Designing a nanobody against a HicA-family toxin

A tryptophan on a helix is the most distinctive residue of this site, which also takes in neighbouring strands and loops. The target was an addiction module toxin of the HicA family, from an unclassified member of the Elusimicrobiota, and the binder was a nanobody. All structures and binding effects here, however plausible, were computed and never measured.

Target sequence: MRITPVKTSKIKKLLERHGWVKDRQNGSHIAYIKDNEPRPIIVIDESETDKWLVKQIMGRLNLSKHHFYQEIRKL

Starting nanobody: QVQLQESGGGLVQAGGSLRLSCAASGNPRSIEYMGWYRQAPGKEREFVAAIVGKSMTYYADSVKGRFTISRDNAKNTVYLQMNSLKPEDTAVYYCASYLGMYWGQGTQVTVSS

Modelled complex:
């Protein structure tokens, strides 16, 4: 199973479902934060989130490829 | 491609200060998200500080109030000002860009008691 780009709107919804909230935005960079997580998750505010950033977010959320895309399809 | 080069590490007594630099070359947009991480012997690499855009900064709890991350866009350089250094700050410090897509080689910081 290959990691493919994902619509950024779905990435934002996925982060919110996992307890991450938008903190601030500067230009195209949106920072999401969560209690007891000092390092933010950064989303690029473009129509699609590229596969490298998808992979990083998947790892940060501790999701397998299967579960990640299963959630994305529902969003 | 982006290349990152850290500098400014060294040996310093507890209570002292150091300023680390991370010079970026290649794609200038790659420095819009820059972070500092550190790794002590036998430990996992841990997050220290990040700067996003001009002034959005984030810090690990262990360094808040003592460390300041900043940037100079004209020089494509990010800095980590480290004040009130403690022996537990001893580590190799790495800068990273684009959420860890690019890493520098690291610079050693040693804080003696």
């Amino acid at each position: 199973m290959r990691i493919t780009p994902v619509k950024t709107s779905k990435i934002k919804k996925l982060l919110e479902r996992h307890g991450w909230v938008k903190d601030r935005q500067n230009g195209s960079h949106i920072a999401y934060i969560k209690d007891n997580e000092p390092r933010p998750i950064i989303v690029i505010d473009e129509s699609e989130t590229d596969k490298w950033l998808v992979k990083q977010i998947m790892g940060r959320l501790n999701l397998s490829k299967h579960h990640f895309y299963q959630e994305i399809r529902k969003l | 491609q982006v290349q990152l080069q850290e500098s400014g590490g060294g040996l310093v007594q507890a209570g002292g200060s150091l300023r680390l630099s991370c010079a970026a070359s290649g794609n200038p947009r790659s420095i819009e998200y820059m972070g500092w991480y550190r790794q002590a012997p036998g430990k996992e690499r841990e997050f220290v500080a990040a700067i996003v855009g001009k002034s959005m900064t984030y810090y690990a709890d262990s360094v808040k109030g003592r460390f300041t991350i900043s940037r100079d866009n004209a020089k494509n350089t990010v800095y980590l000002q480290m004040n009130s250094l403690k022996p537990e700050d001893t580590a190799v410090y790495y800068c990273a860009s684009y959420l860890g897509m690019y890493w520098g080689q690291g610079t050693q910081v040693t804080v003696s008691s």

Residues are numbered sequentially along each chain, without an antibody scheme, and mutations always refer to the binder. At the start, CDR1 touched the target's His29 and Ile42, CDR2 lay along its strands, and CDR3 reached its Ile42 and Trp52. Framework residues Tyr37 and Phe47 met the target loop around Arg39. Each design was made from, and compared with, the best so far, called the parent sequence.

1. After V52Y/Y58W, the binder was predicted to bind far more loosely. Its Val52 had rested on the target's His29 and Ile42, while its Tyr58 hydrogen-bonded to target Asp23 and lay against Ala31, Ile33 and Pro40. The mutant had no reliable modelled pose. Crowding by the larger rings was plausible, but neither mutation could be blamed individually.

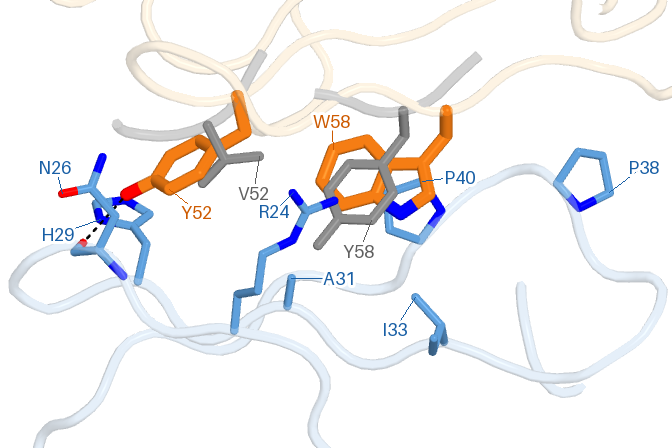
Y58W and V52Y near target Arg24, His29, Ala31 and Pro40, with old side chains gray, new ones orange and target residues blue. Here and below, any dashes link polar atoms that lie close in one sampled model; the discussion ignores those that don't recur across predictions.

2. Relative to the parent sequence, R29H/G100L was expected to bind about the same. The binder's Arg29 had only grazed target Ser28 and Glu46, and histidine made no lasting contact. Leu100 brushed target Arg39 and Gln56, where glycine had held nothing. A new backbone hydrogen bond from binder Leu99 to Gln56 may have offset contacts lost by binder Glu32 and Val52.

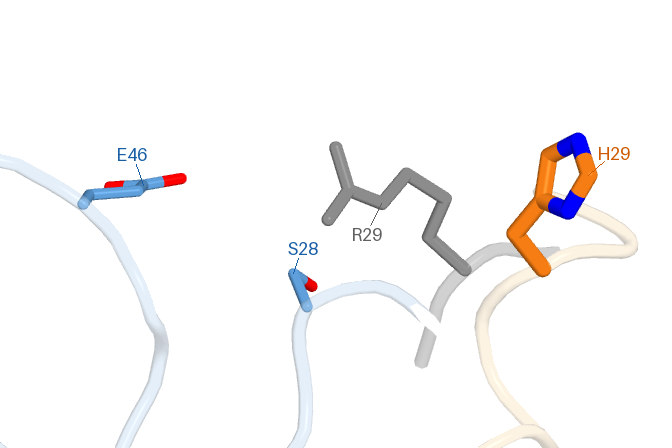
R29H beside target Ser28 and Glu46.

3. E32D/S55T gave a binder modelled as on par with the parent sequence. Its Glu32 had hydrogen-bonded to and leaned on the target's His29, which the shorter aspartate hardly reached. Thr55 made a faint new contact with target Asn26. The hydrogen bond to His29 therefore seemed dispensable.

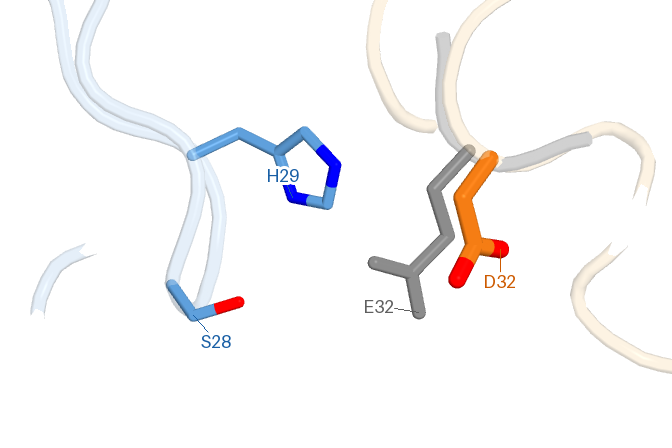
E32D beside target Ser28 and His29.

4. With M101K, recognition of the target was predicted to improve, and this design became the parent sequence. Lysine lay against the target's Trp52, as methionine had. Its long hydrocarbon stem could cover the ring while its positive tip may have suited nearby target Asp50, although no salt bridge appeared. Elsewhere, binder Glu32 switched its hydrogen bond from target His29 to Asn26, and binder Val52 left target Ile42.

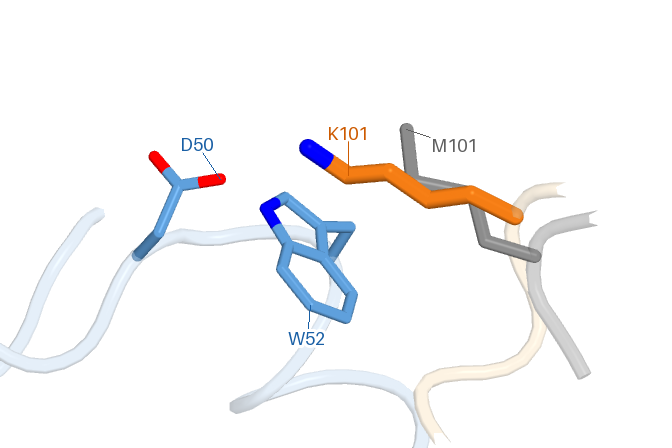
M101K beside target Asp50 and Trp52.

5. For binding to the target, V52Q was computed to be highly detrimental. Valine had sat against target His29, whereas glutamine leaned on Asn26 and hydrogen-bonded to the His29 backbone. Binder Met56 also lost target Gln25, and binder Tyr58 lost target Ala31. The new hydrogen bond apparently could not pay for disturbing the fit of CDR2.

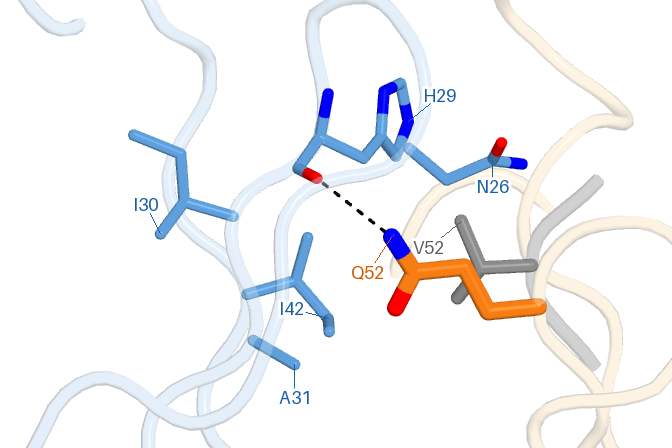
V52Q among target Asn26, His29, Ala31 and Ile42.

6. What K101V did, by prediction, was reduce binding. Valine still touched the target's Trp52, while binder Glu32 lost its bond to target Asn26 and binder Val52 regained target Ile42. Touching the tryptophan was apparently not enough, and lysine's length or charge may have mattered.

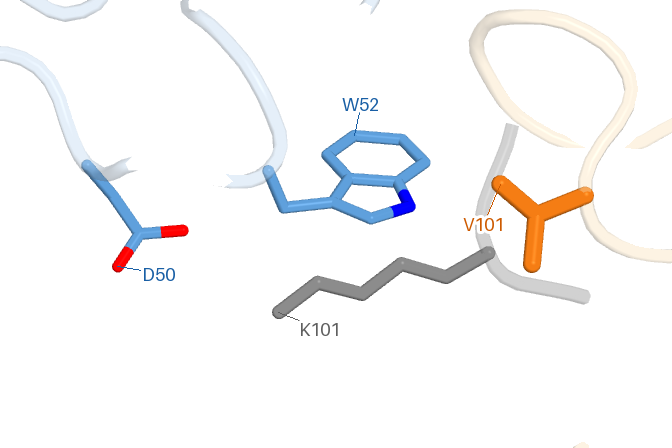
K101V beside target Asp50 and Trp52.

7. After M56W, the binder was expected to bind much more loosely. Tryptophan covered the same target residues as methionine, Arg24, Gln25 and Asn26, but binder Val52 came away from target His29 and binder Tyr58 from target Ala31. The rigid, bulky ring may have pushed its neighbours off the surface.

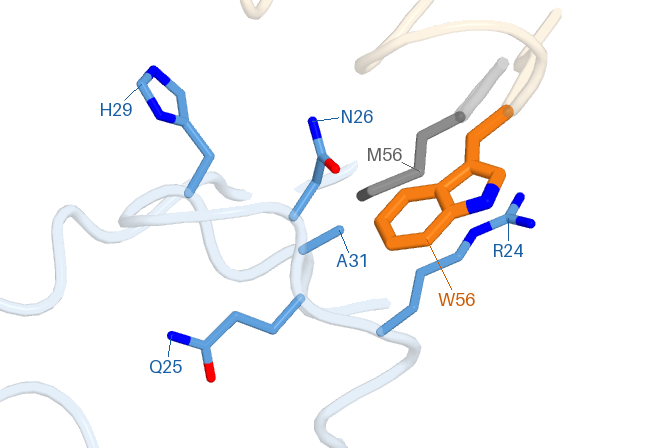
M56W near target Arg24, Gln25, Asn26, His29 and Ala31.

8. Compared with the parent sequence, L99R was predicted to bind worse. Leucine had nestled among the target's Ile42, Trp52 and Leu53, and arginine kept only Trp52. Other losses included the contact of binder Lys101 with Trp52 and a salt bridge that the parent sequence made between binder Arg29 and target Glu46. A charged group seemed ill suited to this hydrophobic patch.

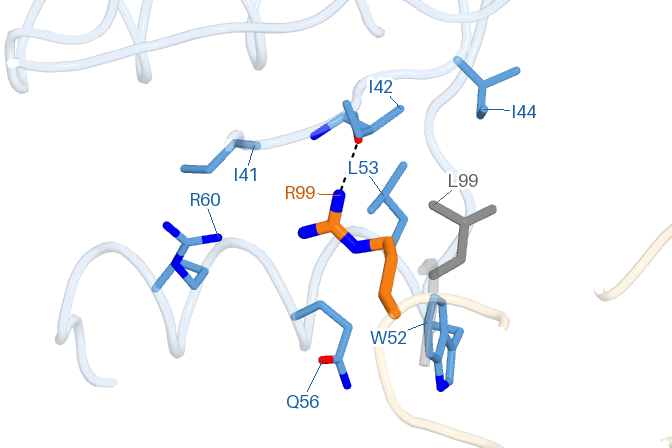
L99R among target Ile42, Ile44, Trp52 and Leu53.

9. R29K/M56L was modelled as a poorer binder than the parent sequence. Lysine preserved arginine's salt bridge to target Glu46, but leucine held only target Arg24, giving up Gln25 and Asn26. This suggested that methionine's unbranched reach mattered, although the paired mutations left the cause uncertain.

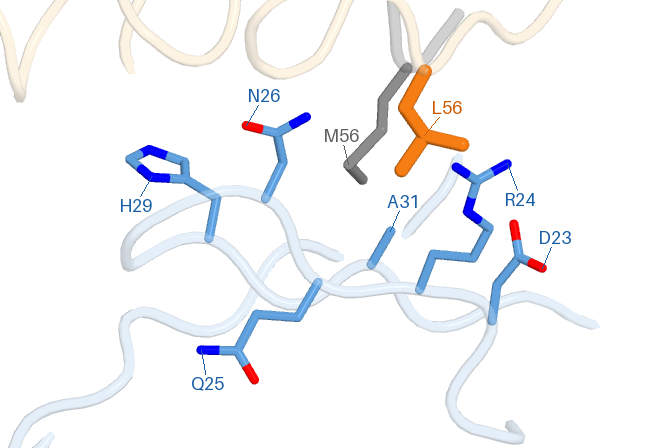
M56L near target Arg24, Gln25 and Asn26.

10. With Y33H/Y58S, recognition of the target was expected to deteriorate sharply. The binder's Tyr33 had rested on target Ile42, and its Tyr58 had joined target Asp23, Ala31 and Pro40. No trustworthy pose emerged with the smaller side chains. Lost aromatic surface was a reasonable explanation, though its cost could not be divided between the positions.

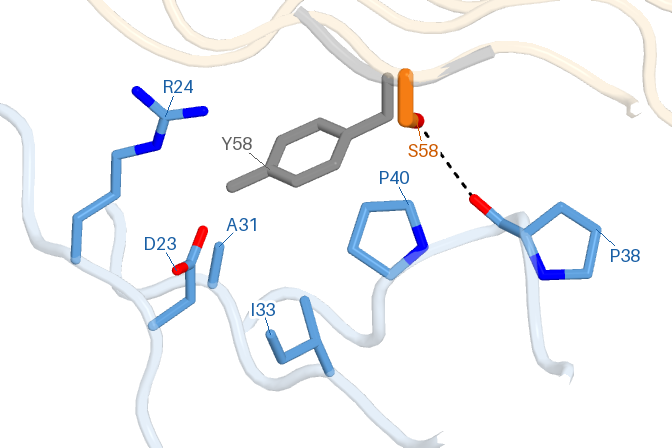
Y58S near target Asp23, Ala31, Ile33 and Pro40.

11. For binding, M56H was predicted to be detrimental. Histidine hydrogen-bonded to target Asp23 and Arg24 and stayed against Arg24, but abandoned methionine's contacts with Gln25 and Asn26. As with tryptophan, binder Val52 lost target His29 and binder Tyr58 lost target Ala31. Added polar bonds again seemed a poor exchange for close packing.

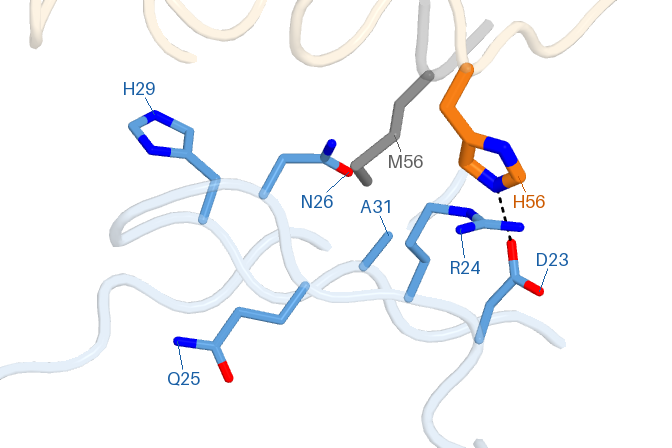
M56H near target Asp23, Arg24, Gln25 and Asn26.

12. What Y98A did, in the model, was boost binding, and it was carried into the parent sequence. Tyrosine had by then been resting on target Ile42, while alanine merely brushed target Trp52. The contacts did not explain the gain. Removing the large ring may have let CDR3 settle more comfortably.

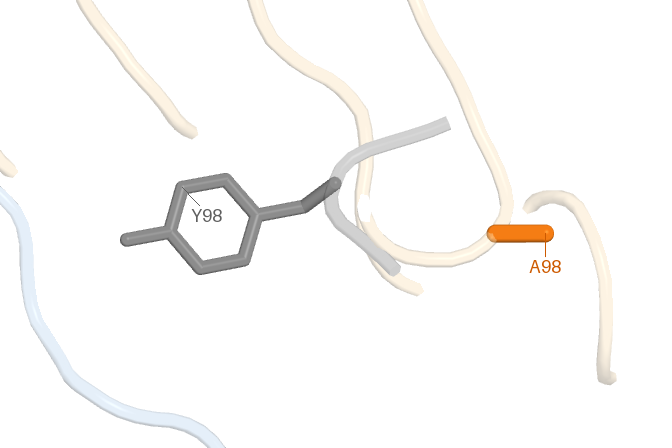
Y98A, with the old binder laid onto the new pose and no target residue close enough to draw.

13. After V52T/A98G, the binder was expected to bind far more loosely. Glycine, like alanine, only grazed the target's Trp52. Threonine traded valine's contact with target His29 for Asn26, and binder Met56 and Tyr58 lost target Gln25 and Ala31, respectively. This echo of V52Q pointed to polarity at binder position 52, although a more flexible CDR3 could also have contributed.

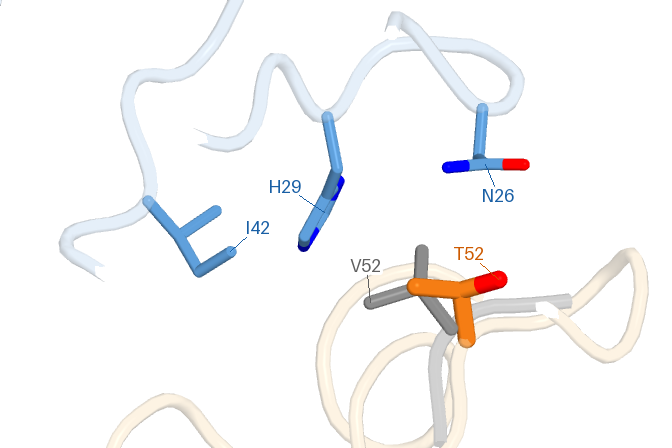
V52T near target Asn26, His29 and Ile42.

14. Relative to the parent sequence, G53N was computed to bind worse. Glycine had scarcely touched target Asn26, whereas asparagine pressed against it and formed a hydrogen bond. However, binder Glu32 shifted its own bond from Asn26 to target His29, and binder Arg29 lost its salt bridge to target Glu46. The new contact seemed to come at the expense of CDR1.

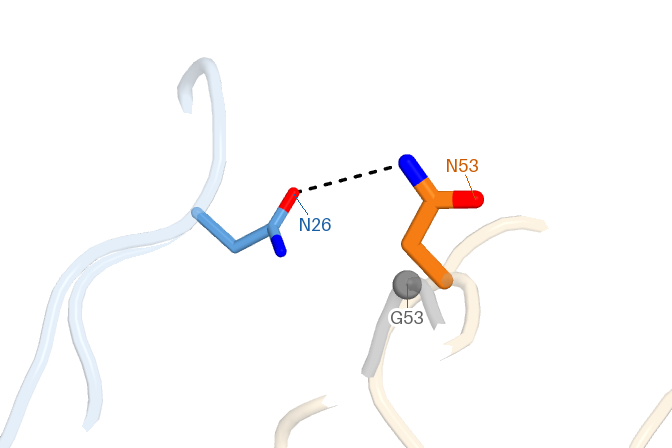
G53N beside target Asn26.

15. E32K left the binder level with the parent sequence in predicted binding. Lysine, like glutamate, hydrogen-bonded to target Asn26 and lay against target His29. An asparagine amide can both donate and accept hydrogen bonds, which may explain why reversing the charge mattered so little.

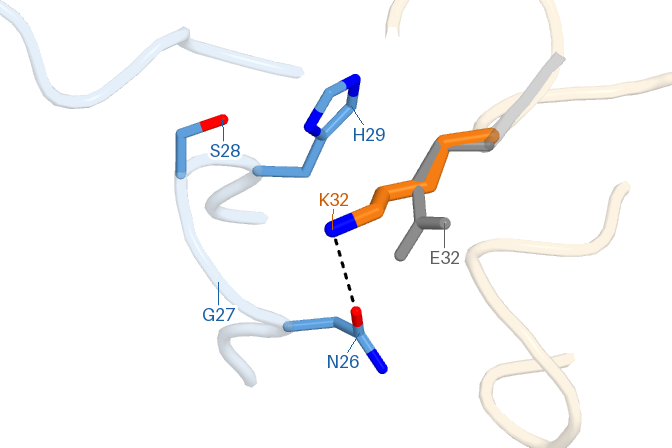
E32K near target Asn26, Gly27, Ser28 and His29.

16. With Y58I, recognition of the target was predicted to deteriorate severely, and no dependable pose was found. This time the binder's Tyr58 had been changed alone. Isoleucine offered neither a hydroxyl for target Asp23 nor a flat ring for Ala31 and Pro40. Alongside the tryptophan and serine designs, this suggested a need for tyrosine's particular shape and chemistry.

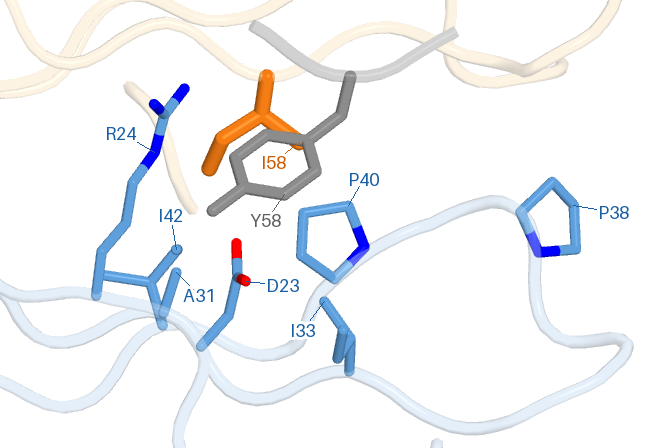
Y58I near target Asp23, Ala31, Ile33 and Pro40.

17. For binding to the target, V52I/L99I was computed to be beneficial, and both mutations entered the parent sequence. Binder Ile52 kept valine's contact with target His29. Ile99 retained target Ile42 and Trp52, gave up Leu53, added His29 and Ile44, and hydrogen-bonded through its backbone to Gln56. Binder Thr57 also gained a backbone hydrogen bond to target Arg24. Subtle reshaping of nonpolar side chains seemed to improve the fit, though neither mutation was tested alone.

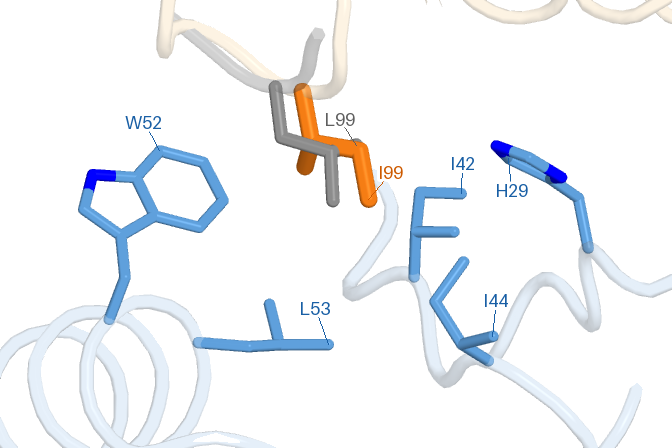
L99I among target His29, Ile42, Ile44, Trp52 and Leu53.

18. What E32I/I99A did, by prediction, was weaken binding. Ile32 stayed on target His29 but could not make glutamate's hydrogen bond to Asn26. Ala99 kept only target Trp52, losing His29, Ile42, Ile44 and the backbone bond to Gln56. Binder Ile52 picked up Ile42, but the emptied hydrophobic patch seemed the likelier influence on the result.

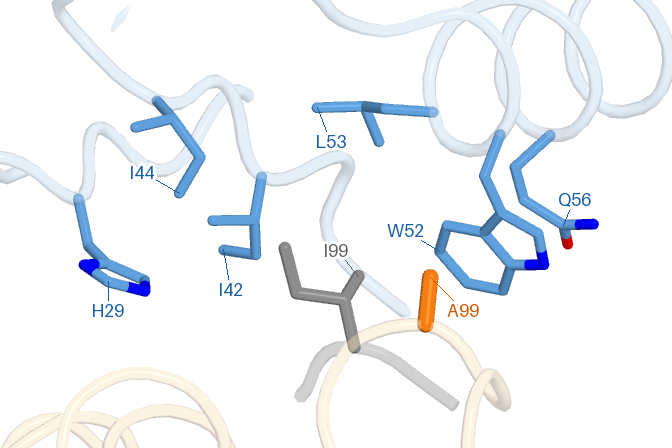
I99A among target His29, Ile42, Ile44, Trp52 and Gln56.

19. After E32I/G100D, the binder was expected to bind about as before. Ile32 again kept target His29 and lost the bond to Asn26. Asp100 formed a salt bridge with target Arg39, where glycine had only skimmed Trp52 and Gln56. Either both changes mattered little or they cancelled out. The result supported, without proving, the idea that I99A had caused the previous loss.

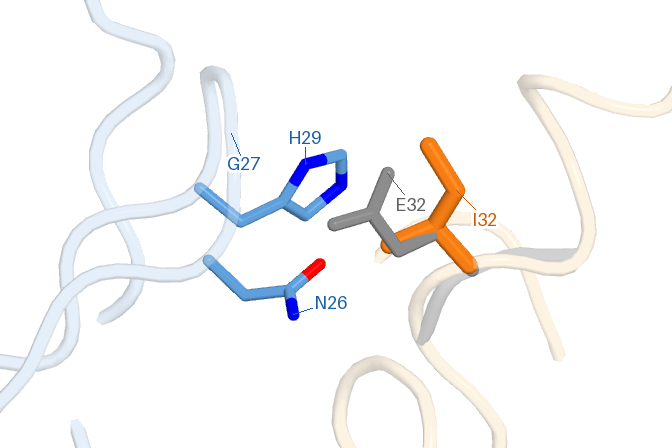
E32I near target Asn26, Gly27 and His29.

The best design overall was design 17, carrying V52I, Y98A, L99I and M101K. It had a confidently modelled interface and was predicted to bind far better than the starting nanobody.

Final nanobody: QVQLQESGGGLVQAGGSLRLSCAASGNPRSIEYMGWYRQAPGKEREFVAAIIGKSMTYYADSVKGRFTISRDNAKNTVYLQMNSLKPEDTAVYYCASAIGKYWGQGTQVTVSS

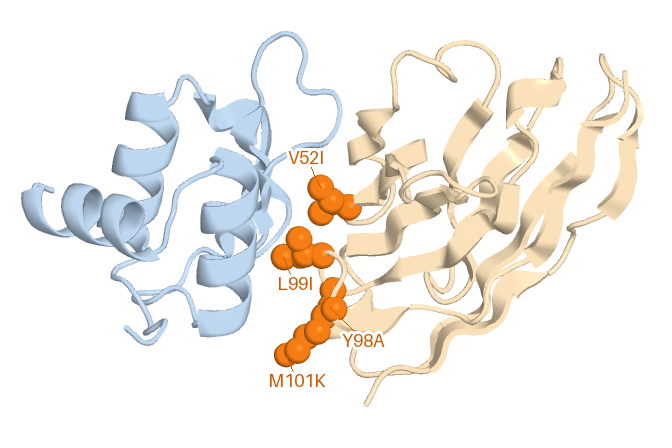
The whole final complex, with the target pale blue, the binder pale orange and side chains that differ from the start as orange spheres.

For this target, the predictions favored a close-fitting CDR2. That meant tyrosine at binder position 58 for target Asp23, Ala31 and Pro40, flexible methionine at 56 along target Arg24 to Asn26, and nonpolar isoleucine or valine at 52 against target His29. In CDR3, they favored isoleucine at 99 in the patch formed by target Ile42, Ile44 and Trp52, lysine at 101 against Trp52, and alanine over tyrosine at 98.

Binder Arg29, Tyr33, Tyr37 and Phe47 completed the interface but were never tested individually, while position 32 appeared tolerant. The changes to avoid, by prediction, were replacing Tyr58, polar residues at 52, rings or branching at 56, asparagine at 53, arginine or alanine at 99, and valine at 101. Extra hydrogen bonds did not help when they displaced existing contacts.